Scientist: What can a nanobody do with a tryptophan on the surface of its target? The target is an MmcQ/YjbR family DNA-binding protein from Rhizobiaceae, and that tryptophan sits in a helix, with another in a strand nearby.
Target sequence: MRTEDLEKRALGLPGAVESAHFGKRDFRVGNRIFMSLPEAGRAVVKFTPDQQKLFLETEPGVCAAVPGGWGLKGWTSVYFADADEDIIGHVMDTAWRNVAPKTLIKTTAGD
Starting nanobody: QVQLVESGGGLVQAGGSLRLSCAVSGRTFSKYAMGWFRQAPGKEREFVAGIDSKGRETYVADSAKGRFTISRDNAKNSVYLQMDSLKPEDTALYYCAAAEGEYFPDILGPDEYDYWGQGTQVTVSS

Predicted structure:
Amino acid sequence: MRTEDLEKRALGLPGAVESAHFGKRDFRVGNRIFMSLPEAGRAVVKFTPDQQKLFLETEPGVCAAVPGGWGLKGWTSVYFADADEDIIGHVMDTAWRNVAPKTLIKTTAGD
Amino acid sequence: QVQLVESGGGLVQAGGSLRLSCAVSGRTFSKYAMGWFRQAPGKEREFVAGIDSKGRETYVADSAKGRFTISRDNAKNSVYLQMDSLKPEDTALYYCAAAEGEYFPDILGPDEYDYWGQGTQVTVSS
């Protein structure tokens, strides 16, 4: 999956906007970050620890815990270059739902 | 164990300035990224400003951009928030917070900070 396709998919999520912090690109909803792009080929998303455990078990070639204490909190690296688009879409949707306003989540649940 | 103690709050007229300080106890202040948050009555705690562990990069919330400046002095184990051009809307309890790590995946999220101070009150009169 190319970086352009990742960006387009992220911005397609309801209420998603692109911004940056500390010179790293990020994607936000409700002014909370659901994904960042710290370097080429690697995205970082916030999962709950339980979600992270599931993705590490089911997608070990795509998902890896961020090193150290941030990884223990659920922050997860996503290596999207050779990943299936459907898997990346599921990853983004999960991360987006973790931070999106509840009213916005409700609007999208019917689809 | 890390303890954070804020000071420098008070009553100030609109247009005035205050400088908040946060003294951080513990051996490894230089490992922590630091943030300032605030909470007005009846509102959720919101991010104000953040600084990485080395003091090289800062981020200031849009509501405070151009008015507030965060800095740190690793030799004194302290982080500062210089607040200029204060407005009544800035009235809140201001908290210092610390998170271990060089990398800031989400500096806006209070859940990402491991240690919190008790807060110092800032009141801006019109």

Colleague: The helix tryptophan is W70, and its neighbor is W75; residues are numbered sequentially along each chain. Tryptophan offers a broad, greasy, aromatic face, but lysines and arginines are close by, so charge matters as well. Everything we can say here rests on computer-predicted structures and how their interfaces score, not on measurements.

Scientist: Take E112Q first, in CDR3 of the nanobody. Does the binder attach to the target better after this replacement?

Colleague: No, it is predicted to attach less well, so the starting design remains the parent sequence. The model has no trustworthy pose for E112 or for Q112, so there are no contacts to explain the drop. All we can say is that the replacement swaps a negative side chain for a neutral one of similar size.

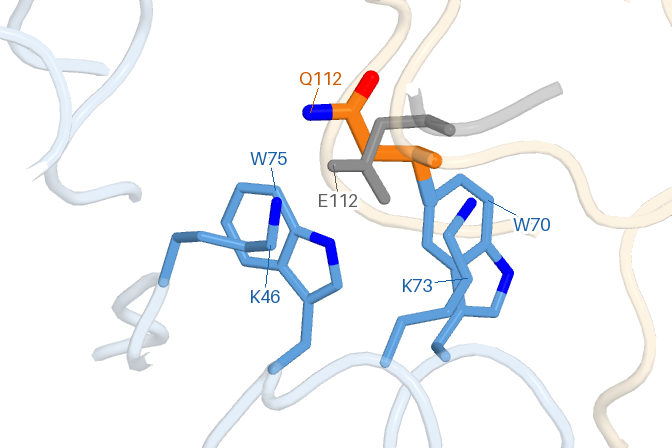
Close-up of E112Q, with the old side chain in gray, the new one in orange and target residues K46, W70, K73 and W75 in blue. These views use one predicted model apiece and draw its polar contacts as dashes; the text goes by what most predictions agree on, which may be fewer bonds.

Scientist: Now P105Y+D106G+E112Q, all in CDR3. Is this mutant worse at binding than the parent sequence?

Colleague: No, it's predicted to be better, and it becomes the parent sequence. The binder now has a believable pose: Y105 lies against the target's V44, V66, W70 and W75, G106 grazes the two tryptophans, and Q112 rests on W70 and hydrogen-bonds to W75. An aromatic ring suits such a greasy patch, which may be part of the gain. Since E112Q alone did not help, the other two replacements matter here, but this mutant can't separate them.

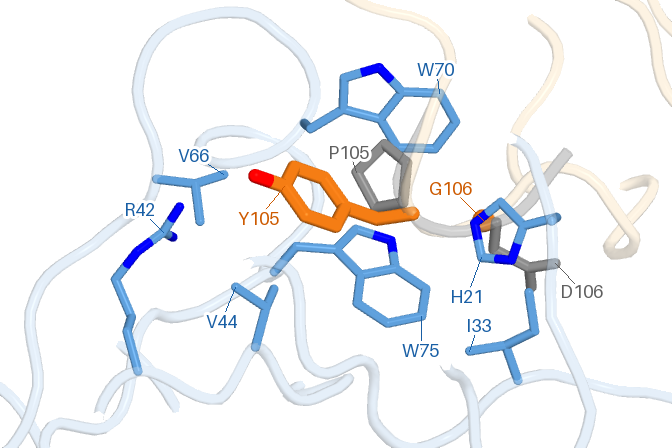
Close-up of P105Y and D106G, with target residues H21, I33, R42, V44, V66, W70 and W75.

Scientist: True or false: relative to the parent sequence, G101R+Y105D+L108W, again in CDR3, would favor binding.

Colleague: False; it is predicted to disfavor binding strongly, and the parent sequence stays. In the parent, G101 brushes W70, Y105 covers the valine and tryptophan patch, and L108 sits against R28, N31 and I33 of the target. None of this survives in a pose the model trusts. A likely contributor is Y105D, which puts a charge where a ring met greasy side chains, though the three replacements can't be told apart.

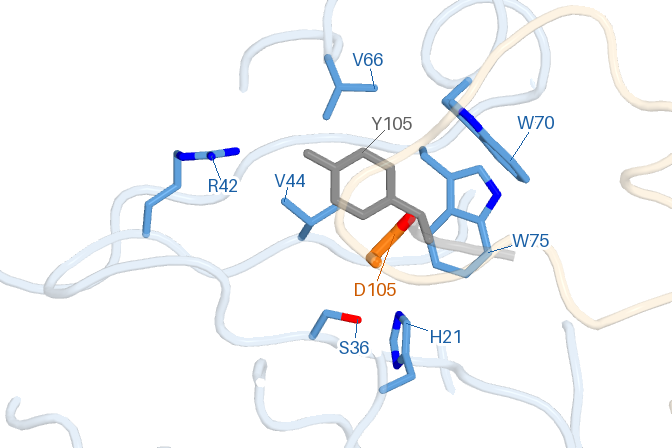
Close-up of Y105D laid onto the earlier design's pose, with target residues H21, S36, R42, V44, V66, W70 and W75.

Scientist: What would you expect Y103S+F104N+G109P, also in CDR3, to do to the strength of binding?

Colleague: Probably weaken it a great deal, according to the predictions, so the parent sequence is kept. There, F104 rests on the target's F22 while its backbone hydrogen-bonds to H21; Y103 lightly touches F22 and W70, and G109 does the same to R32. The mutant has no reliable pose. Losing two aromatic side chains near F22 may hurt, but G109P changed at the same time.

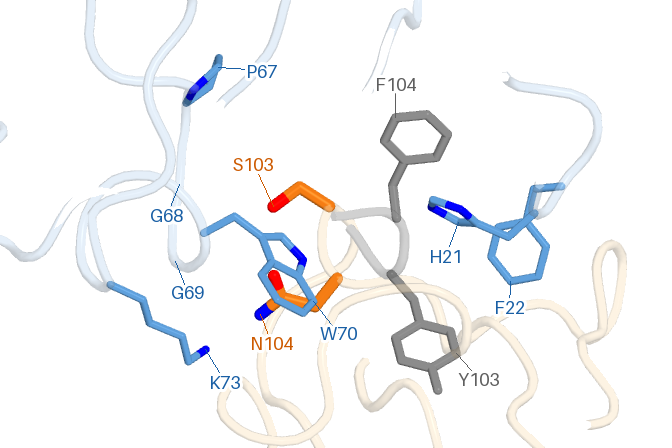
Close-up of Y103S and F104N laid onto the earlier design's pose, with target residues H21, F22, P67, G68, G69, W70 and K73.

Scientist: Does Y59D+G106K+D114N, one replacement in CDR2 and two in CDR3, impair binding?

Colleague: Yes, binding is predicted to be badly impaired, and the parent sequence is unchanged. In it, Y59 lies on the target's H21 and F22 and hydrogen-bonds to R28, G106 skims W70 and W75, and D114 forms a salt bridge with K73. The mutant keeps no dependable pose. Neutral N114 cannot form that salt bridge, which plausibly contributes; how much each replacement costs is unknown.

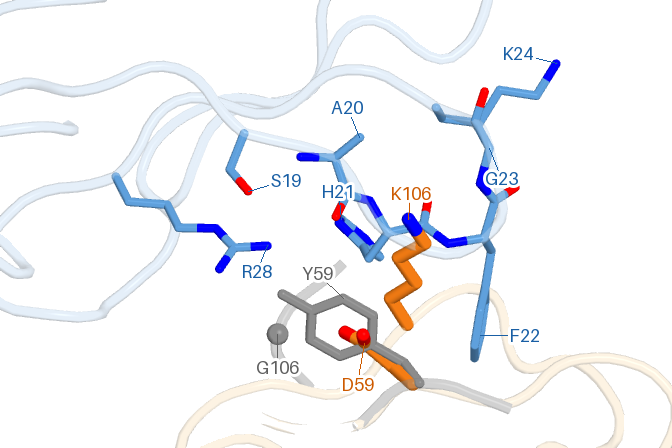
Close-up of Y59D and G106K laid onto the earlier design's pose, with target residues S19, A20, H21, F22, G23, K24 and R28.

Scientist: Next is F104G+L108A+G109N in CDR3. Does the binder attach better than before?

Colleague: Yes, it is predicted to attach better, and this mutant is the new parent sequence. G104 gives up the F22 contact but keeps the backbone hydrogen bond to H21. A108 still meets I33, having let go of R28 and N31. N109 now rests on R32 and I33 and hydrogen-bonds to the backbone of I33. Elsewhere, Y59 gains contact with R28, and Q112 trades W70 for K46. The polar N109 side chain may help by adding that hydrogen bond, but the three replacements share the credit.

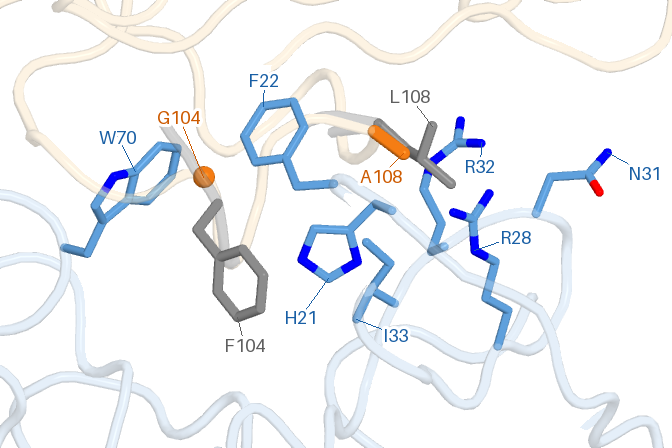
Close-up of F104G and L108A, with target residues H21, F22, R28, N31, R32, I33 and W70.

Scientist: Y103W is a single replacement in CDR3. Is it worse at binding than the parent sequence?

Colleague: Yes, much worse by prediction, so the parent sequence carries on. Y103 hydrogen-bonds to the target's W70 through its backbone, and with W103 the model no longer settles on a pose. Both side chains are aromatic, and the bond isn't made by the side chain, so the contacts don't explain why the swap costs so much.

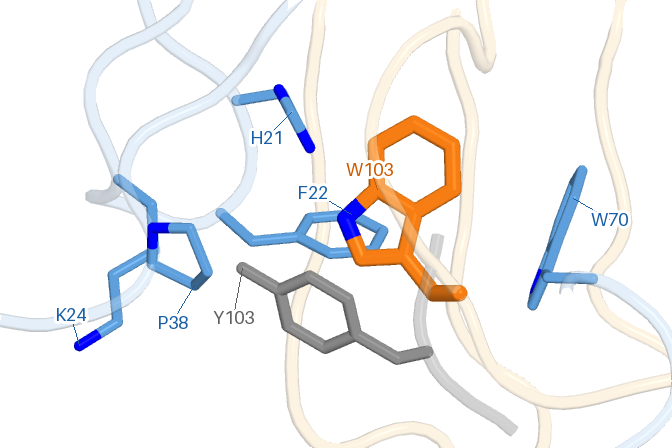
Close-up of Y103W laid onto the earlier design's pose, with target residues H21, F22, K24, P38 and W70.

Scientist: True or false: D52S+Y103M+Y105S, in CDR2 and CDR3, would favor binding relative to the parent sequence.

Colleague: False; the predictions have it strongly disfavoring binding, and the parent sequence holds. D52 sits against the target's F22, Y103 has its backbone bond to W70, and Y105 spans V44, V66, W70 and W75. No firm pose remains. Serine is too small to cover what the Y105 ring covers, a probable part of the loss, though the other two replacements may share it.

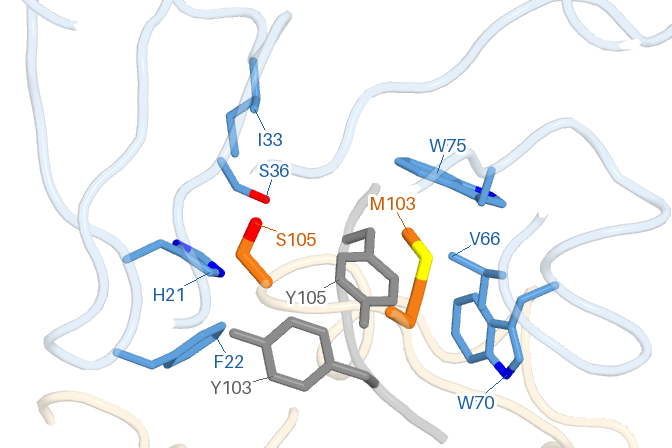
Close-up of Y105S and Y103M, with target residues H21, F22, I33, S36, V66, W70 and W75.

Scientist: And G50S+Y105D+Q112R, the first in CDR2 and the others in CDR3? What should that do to binding strength?

Colleague: Probably weaken it severely, on the predictions; the parent sequence stands. G50 only grazes F22, but Y105 holds the greasy patch, and Q112 touches K46 and W75 and hydrogen-bonds to W75. The mutant's placement can't be trusted. R112 would bring a positive charge toward the target's K46, which may repel it, but Y105D is a suspect too.

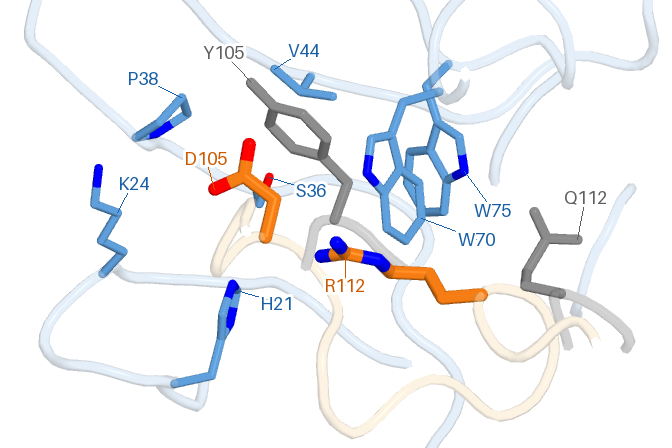
Close-up of Y105D and Q112R, with target residues H21, K24, S36, P38, V44, W70 and W75.

Scientist: I107L looks mild: one greasy CDR3 side chain for another. Does it impair binding?

Colleague: Yes, binding is predicted to be greatly impaired, so the parent sequence remains. I107 lies against the target's H21 and F22, and L107 leaves no well-defined pose. The two side chains are equally greasy and similar in size, so the difference may lie in where they branch. That is only a guess, but the replacement was alone, so the loss belongs to it.

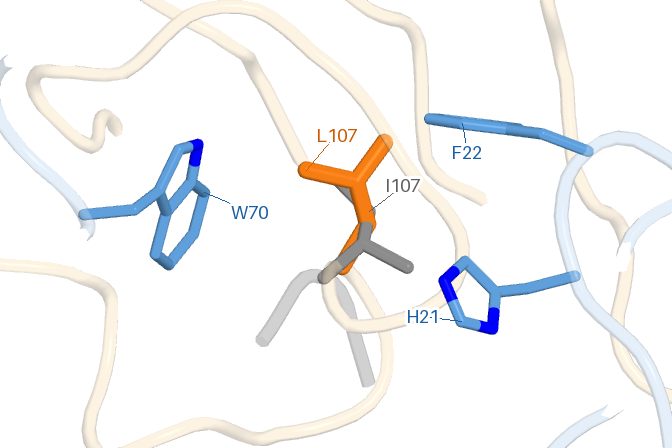
Close-up of I107L laid onto the earlier design's pose, with target residues H21, F22 and W70.

Scientist: Could T58W+Y59W in CDR2, plus G101I in CDR3, make the binder attach better?

Colleague: No, it is predicted to attach far less well, and the parent sequence is retained. T58 just reaches F22; Y59 lies along A20, H21, F22 and R28 and hydrogen-bonds to R28; G101 lightly meets G69 and W70. The mutant yields no credible pose. All three new side chains are bulkier, so crowding is a reasonable suspicion, with no way to say which matters most.

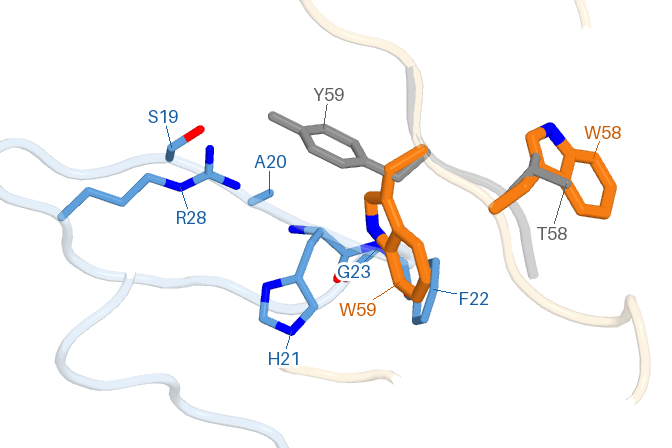
Close-up of Y59W and T58W laid onto the earlier design's pose, with target residues S19, A20, H21, F22, G23 and R28.

Scientist: G104N changes one CDR3 residue. Is that mutant worse at binding than the parent sequence?

Colleague: Yes, far worse in the predictions, so G104 stays in the parent sequence. Contacts can be read this time. N104 rests on W70 but loses the backbone hydrogen bond to the target's H21, and Y59 loses its hydrogen bond to R28. Y103 gains F22, and Q112 gains a backbone hydrogen bond to K73. The new contacts evidently don't compensate; asparagine's extra size may be what shifts the loop.

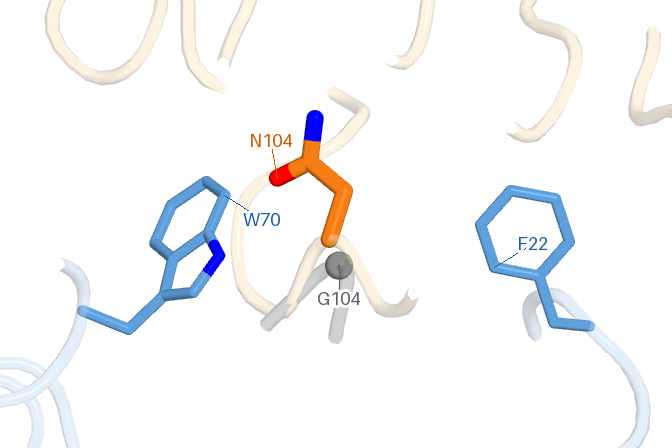
Close-up of G104N, with target residues F22 and W70.

Scientist: True or false: G101K+Y103R+N109R, all in CDR3, would favor binding.

Colleague: False; it is predicted to disfavor binding heavily, and the parent sequence is kept. G101 sits lightly by G69 and W70, Y103 bonds to W70 through its backbone, and N109 contacts R32 and I33. With three added positive charges, the model can't place the binder. R109 would face the target's R32, so like charges probably repel, though the replacements came as a set.

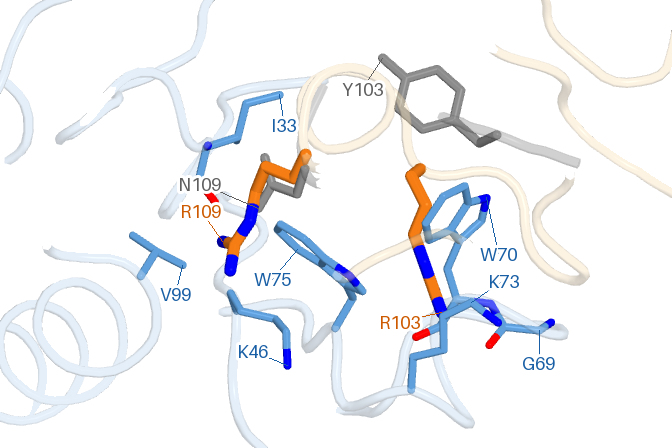
Close-up of N109R and Y103R laid onto the earlier design's pose, with target residues I33, K46, G69, W70, K73, W75 and V99.

Scientist: What would you expect from D52N+Y59F in CDR2 with G106A in CDR3?

Colleague: Probably much weaker binding, by prediction, so the parent sequence doesn't change. D52 touches F22, Y59 covers A20, H21, F22 and R28 with a hydrogen bond to R28, and G106 skims W70 and W75. All three replacements are small, yet the pose dissolves. The contacts don't show which one is responsible.

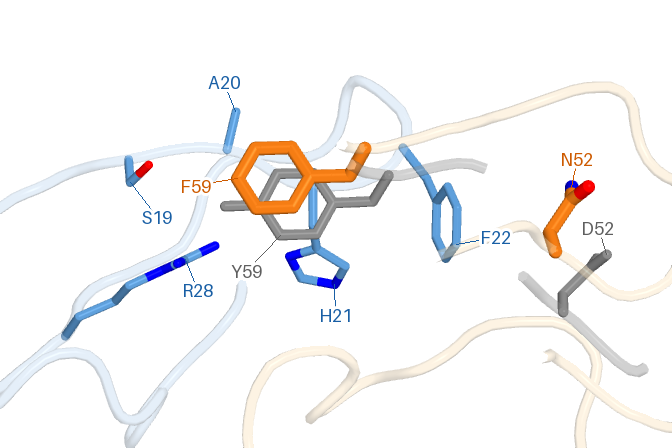
Close-up of Y59F and D52N, with target residues S19, A20, H21, F22 and R28.

Scientist: Does G101D+Y103R+Y105F, within CDR3, impair binding?

Colleague: Yes, severe impairment is predicted, and the parent sequence continues. G101 has its faint contact with G69 and W70, Y103 its backbone bond to W70, and Y105 its greasy patch; the mutant has no pose worth reading. F105 keeps an aromatic ring, so the two new charges, D101 and R103, may be the greater problem. Whether phenylalanine alone would do at 105 stays open.

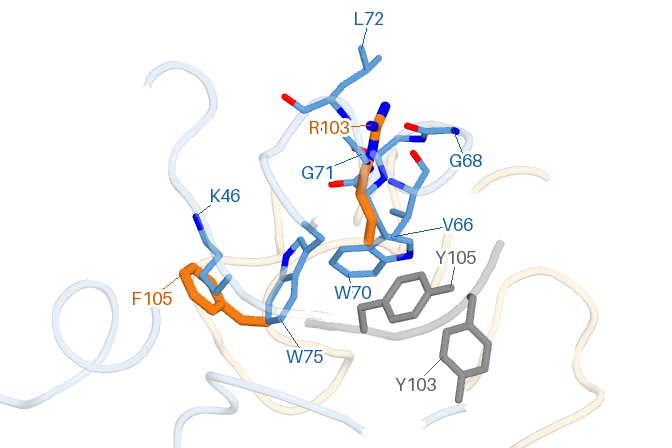
Close-up of Y105F and Y103R laid onto the earlier design's pose, with target residues K46, V66, G68, G69, W70, G71, L72 and W75.

Scientist: Y105P puts the starting design's residue back at that CDR3 position. Does the binder attach better?

Colleague: No, far less well by prediction, so Y105 remains in the parent sequence. The tyrosine's contacts with V44, V66, W70 and W75 go, along with any reliable pose. Proline has no aromatic ring to cover that patch, the likely reason. As the only replacement, it shows how much the design depends on this position.

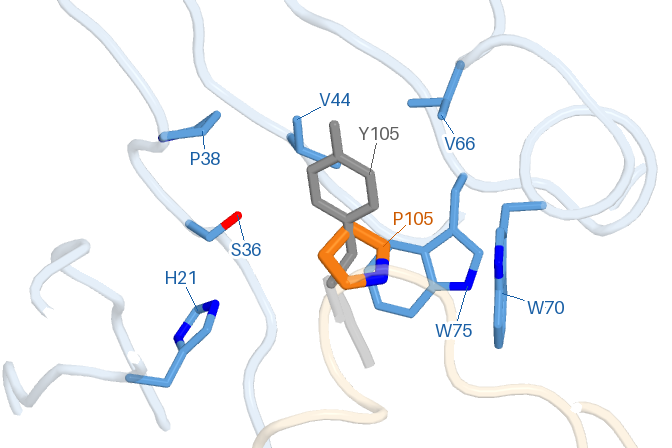
Close-up of Y105P, with target residues H21, S36, P38, V44, V66, W70 and W75.

Scientist: Is E57K+G106D+P110Y, spread over CDR2 and CDR3, worse than the parent sequence?

Colleague: Yes, much worse, the predictions say, and the parent sequence survives. E57 rests on the target's F22, G106 skims W70 and W75, and P110 sits against R32. No usable pose is left. D106 would set a charge beside two tryptophans, a plausible cost, but the mutant doesn't isolate it.

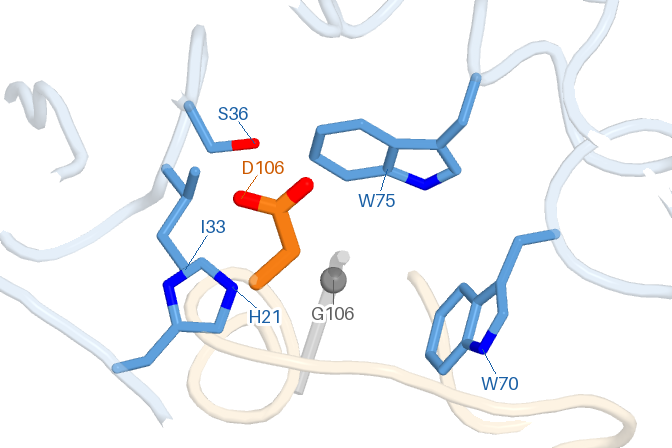
Close-up of G106D laid onto the earlier design's pose, with target residues H21, I33, S36, W70 and W75.

Scientist: True or false: Y105R, on its own in CDR3, would favor binding.

Colleague: False; it is predicted to disfavor binding strongly, leaving the parent sequence as it was. Arginine is long enough to reach, but the contacts with V44, V66, W70 and W75 are lost with the pose. Its charge probably suits that greasy patch poorly.

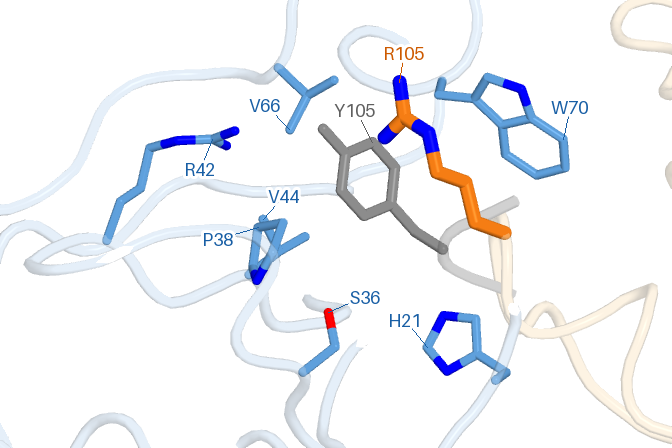
Close-up of Y105R, with target residues H21, S36, P38, R42, V44, V66 and W70.

Scientist: Y59S is a single replacement in CDR2. What should it do to the strength of binding?

Colleague: Probably strengthen it, and by a large margin in the predictions, so it becomes the parent sequence. Oddly, S59 makes fewer contacts: it keeps H21 and F22 but drops A20 and R28, including the hydrogen bond to R28. The contacts don't explain the gain, though a smaller side chain may relieve some strain there.

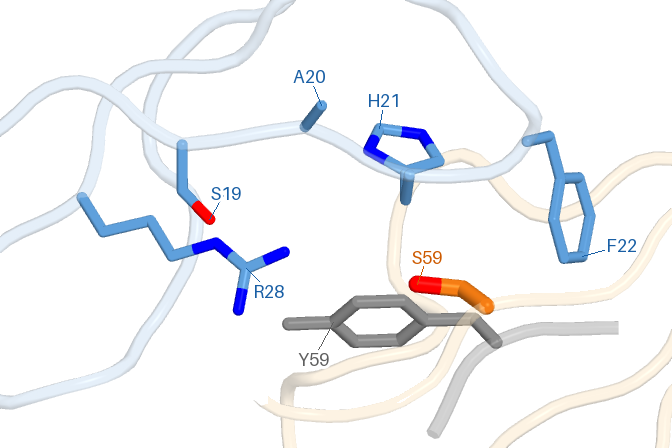
Close-up of Y59S, with target residues S19, A20, H21, F22 and R28.

Scientist: So which sequence is the overall best?

Colleague: The Y59S mutant, predicted to be far better than the starting design and now with a confident pose.
Final nanobody: QVQLVESGGGLVQAGGSLRLSCAVSGRTFSKYAMGWFRQAPGKEREFVAGIDSKGRETSVADSAKGRFTISRDNAKNSVYLQMDSLKPEDTALYYCAAAEGEYGYGIANPDQYDYWGQGTQVTVSS

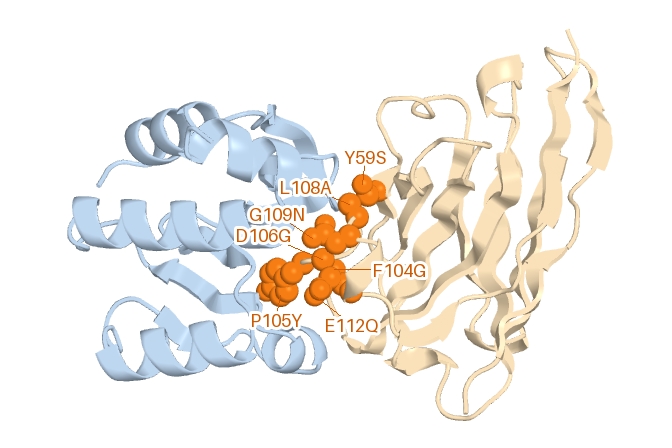
The whole final complex, with the target in pale blue, the binder in pale orange and the side chains that differ from the start as orange spheres.

Scientist: What, then, does this target want from a binder?

Colleague: Above all, the predictions favor a tyrosine at 105 for the patch of V44, V66, W70 and W75. Proline and arginine each fail there alone; aspartate, serine and phenylalanine fail only in company. Next to it they favor keeping Y103 and G104, whose backbones bond to W70 and H21, and I107 against H21 and F22. Single replacements at each, Y103W, G104N and I107L, are all costly.

At 59, small and polar serine beats tyrosine clearly. A108 and N109 suit I33 and R32, but they arrived together with G104, so their separate worth is unknown. Q112 serves K46 and W75, although E112Q didn't help the starting design by itself.

Acids look useful opposite the target's basic residues: D114 pairs with K73, and framework E44 with R32. The predictions advise against placing positive charge near K46 or R32, and against filling the glycines at 101 and 106, though those failures all came in combinations. The safest reading is to keep the CDR3 core intact and test further replacements one at a time.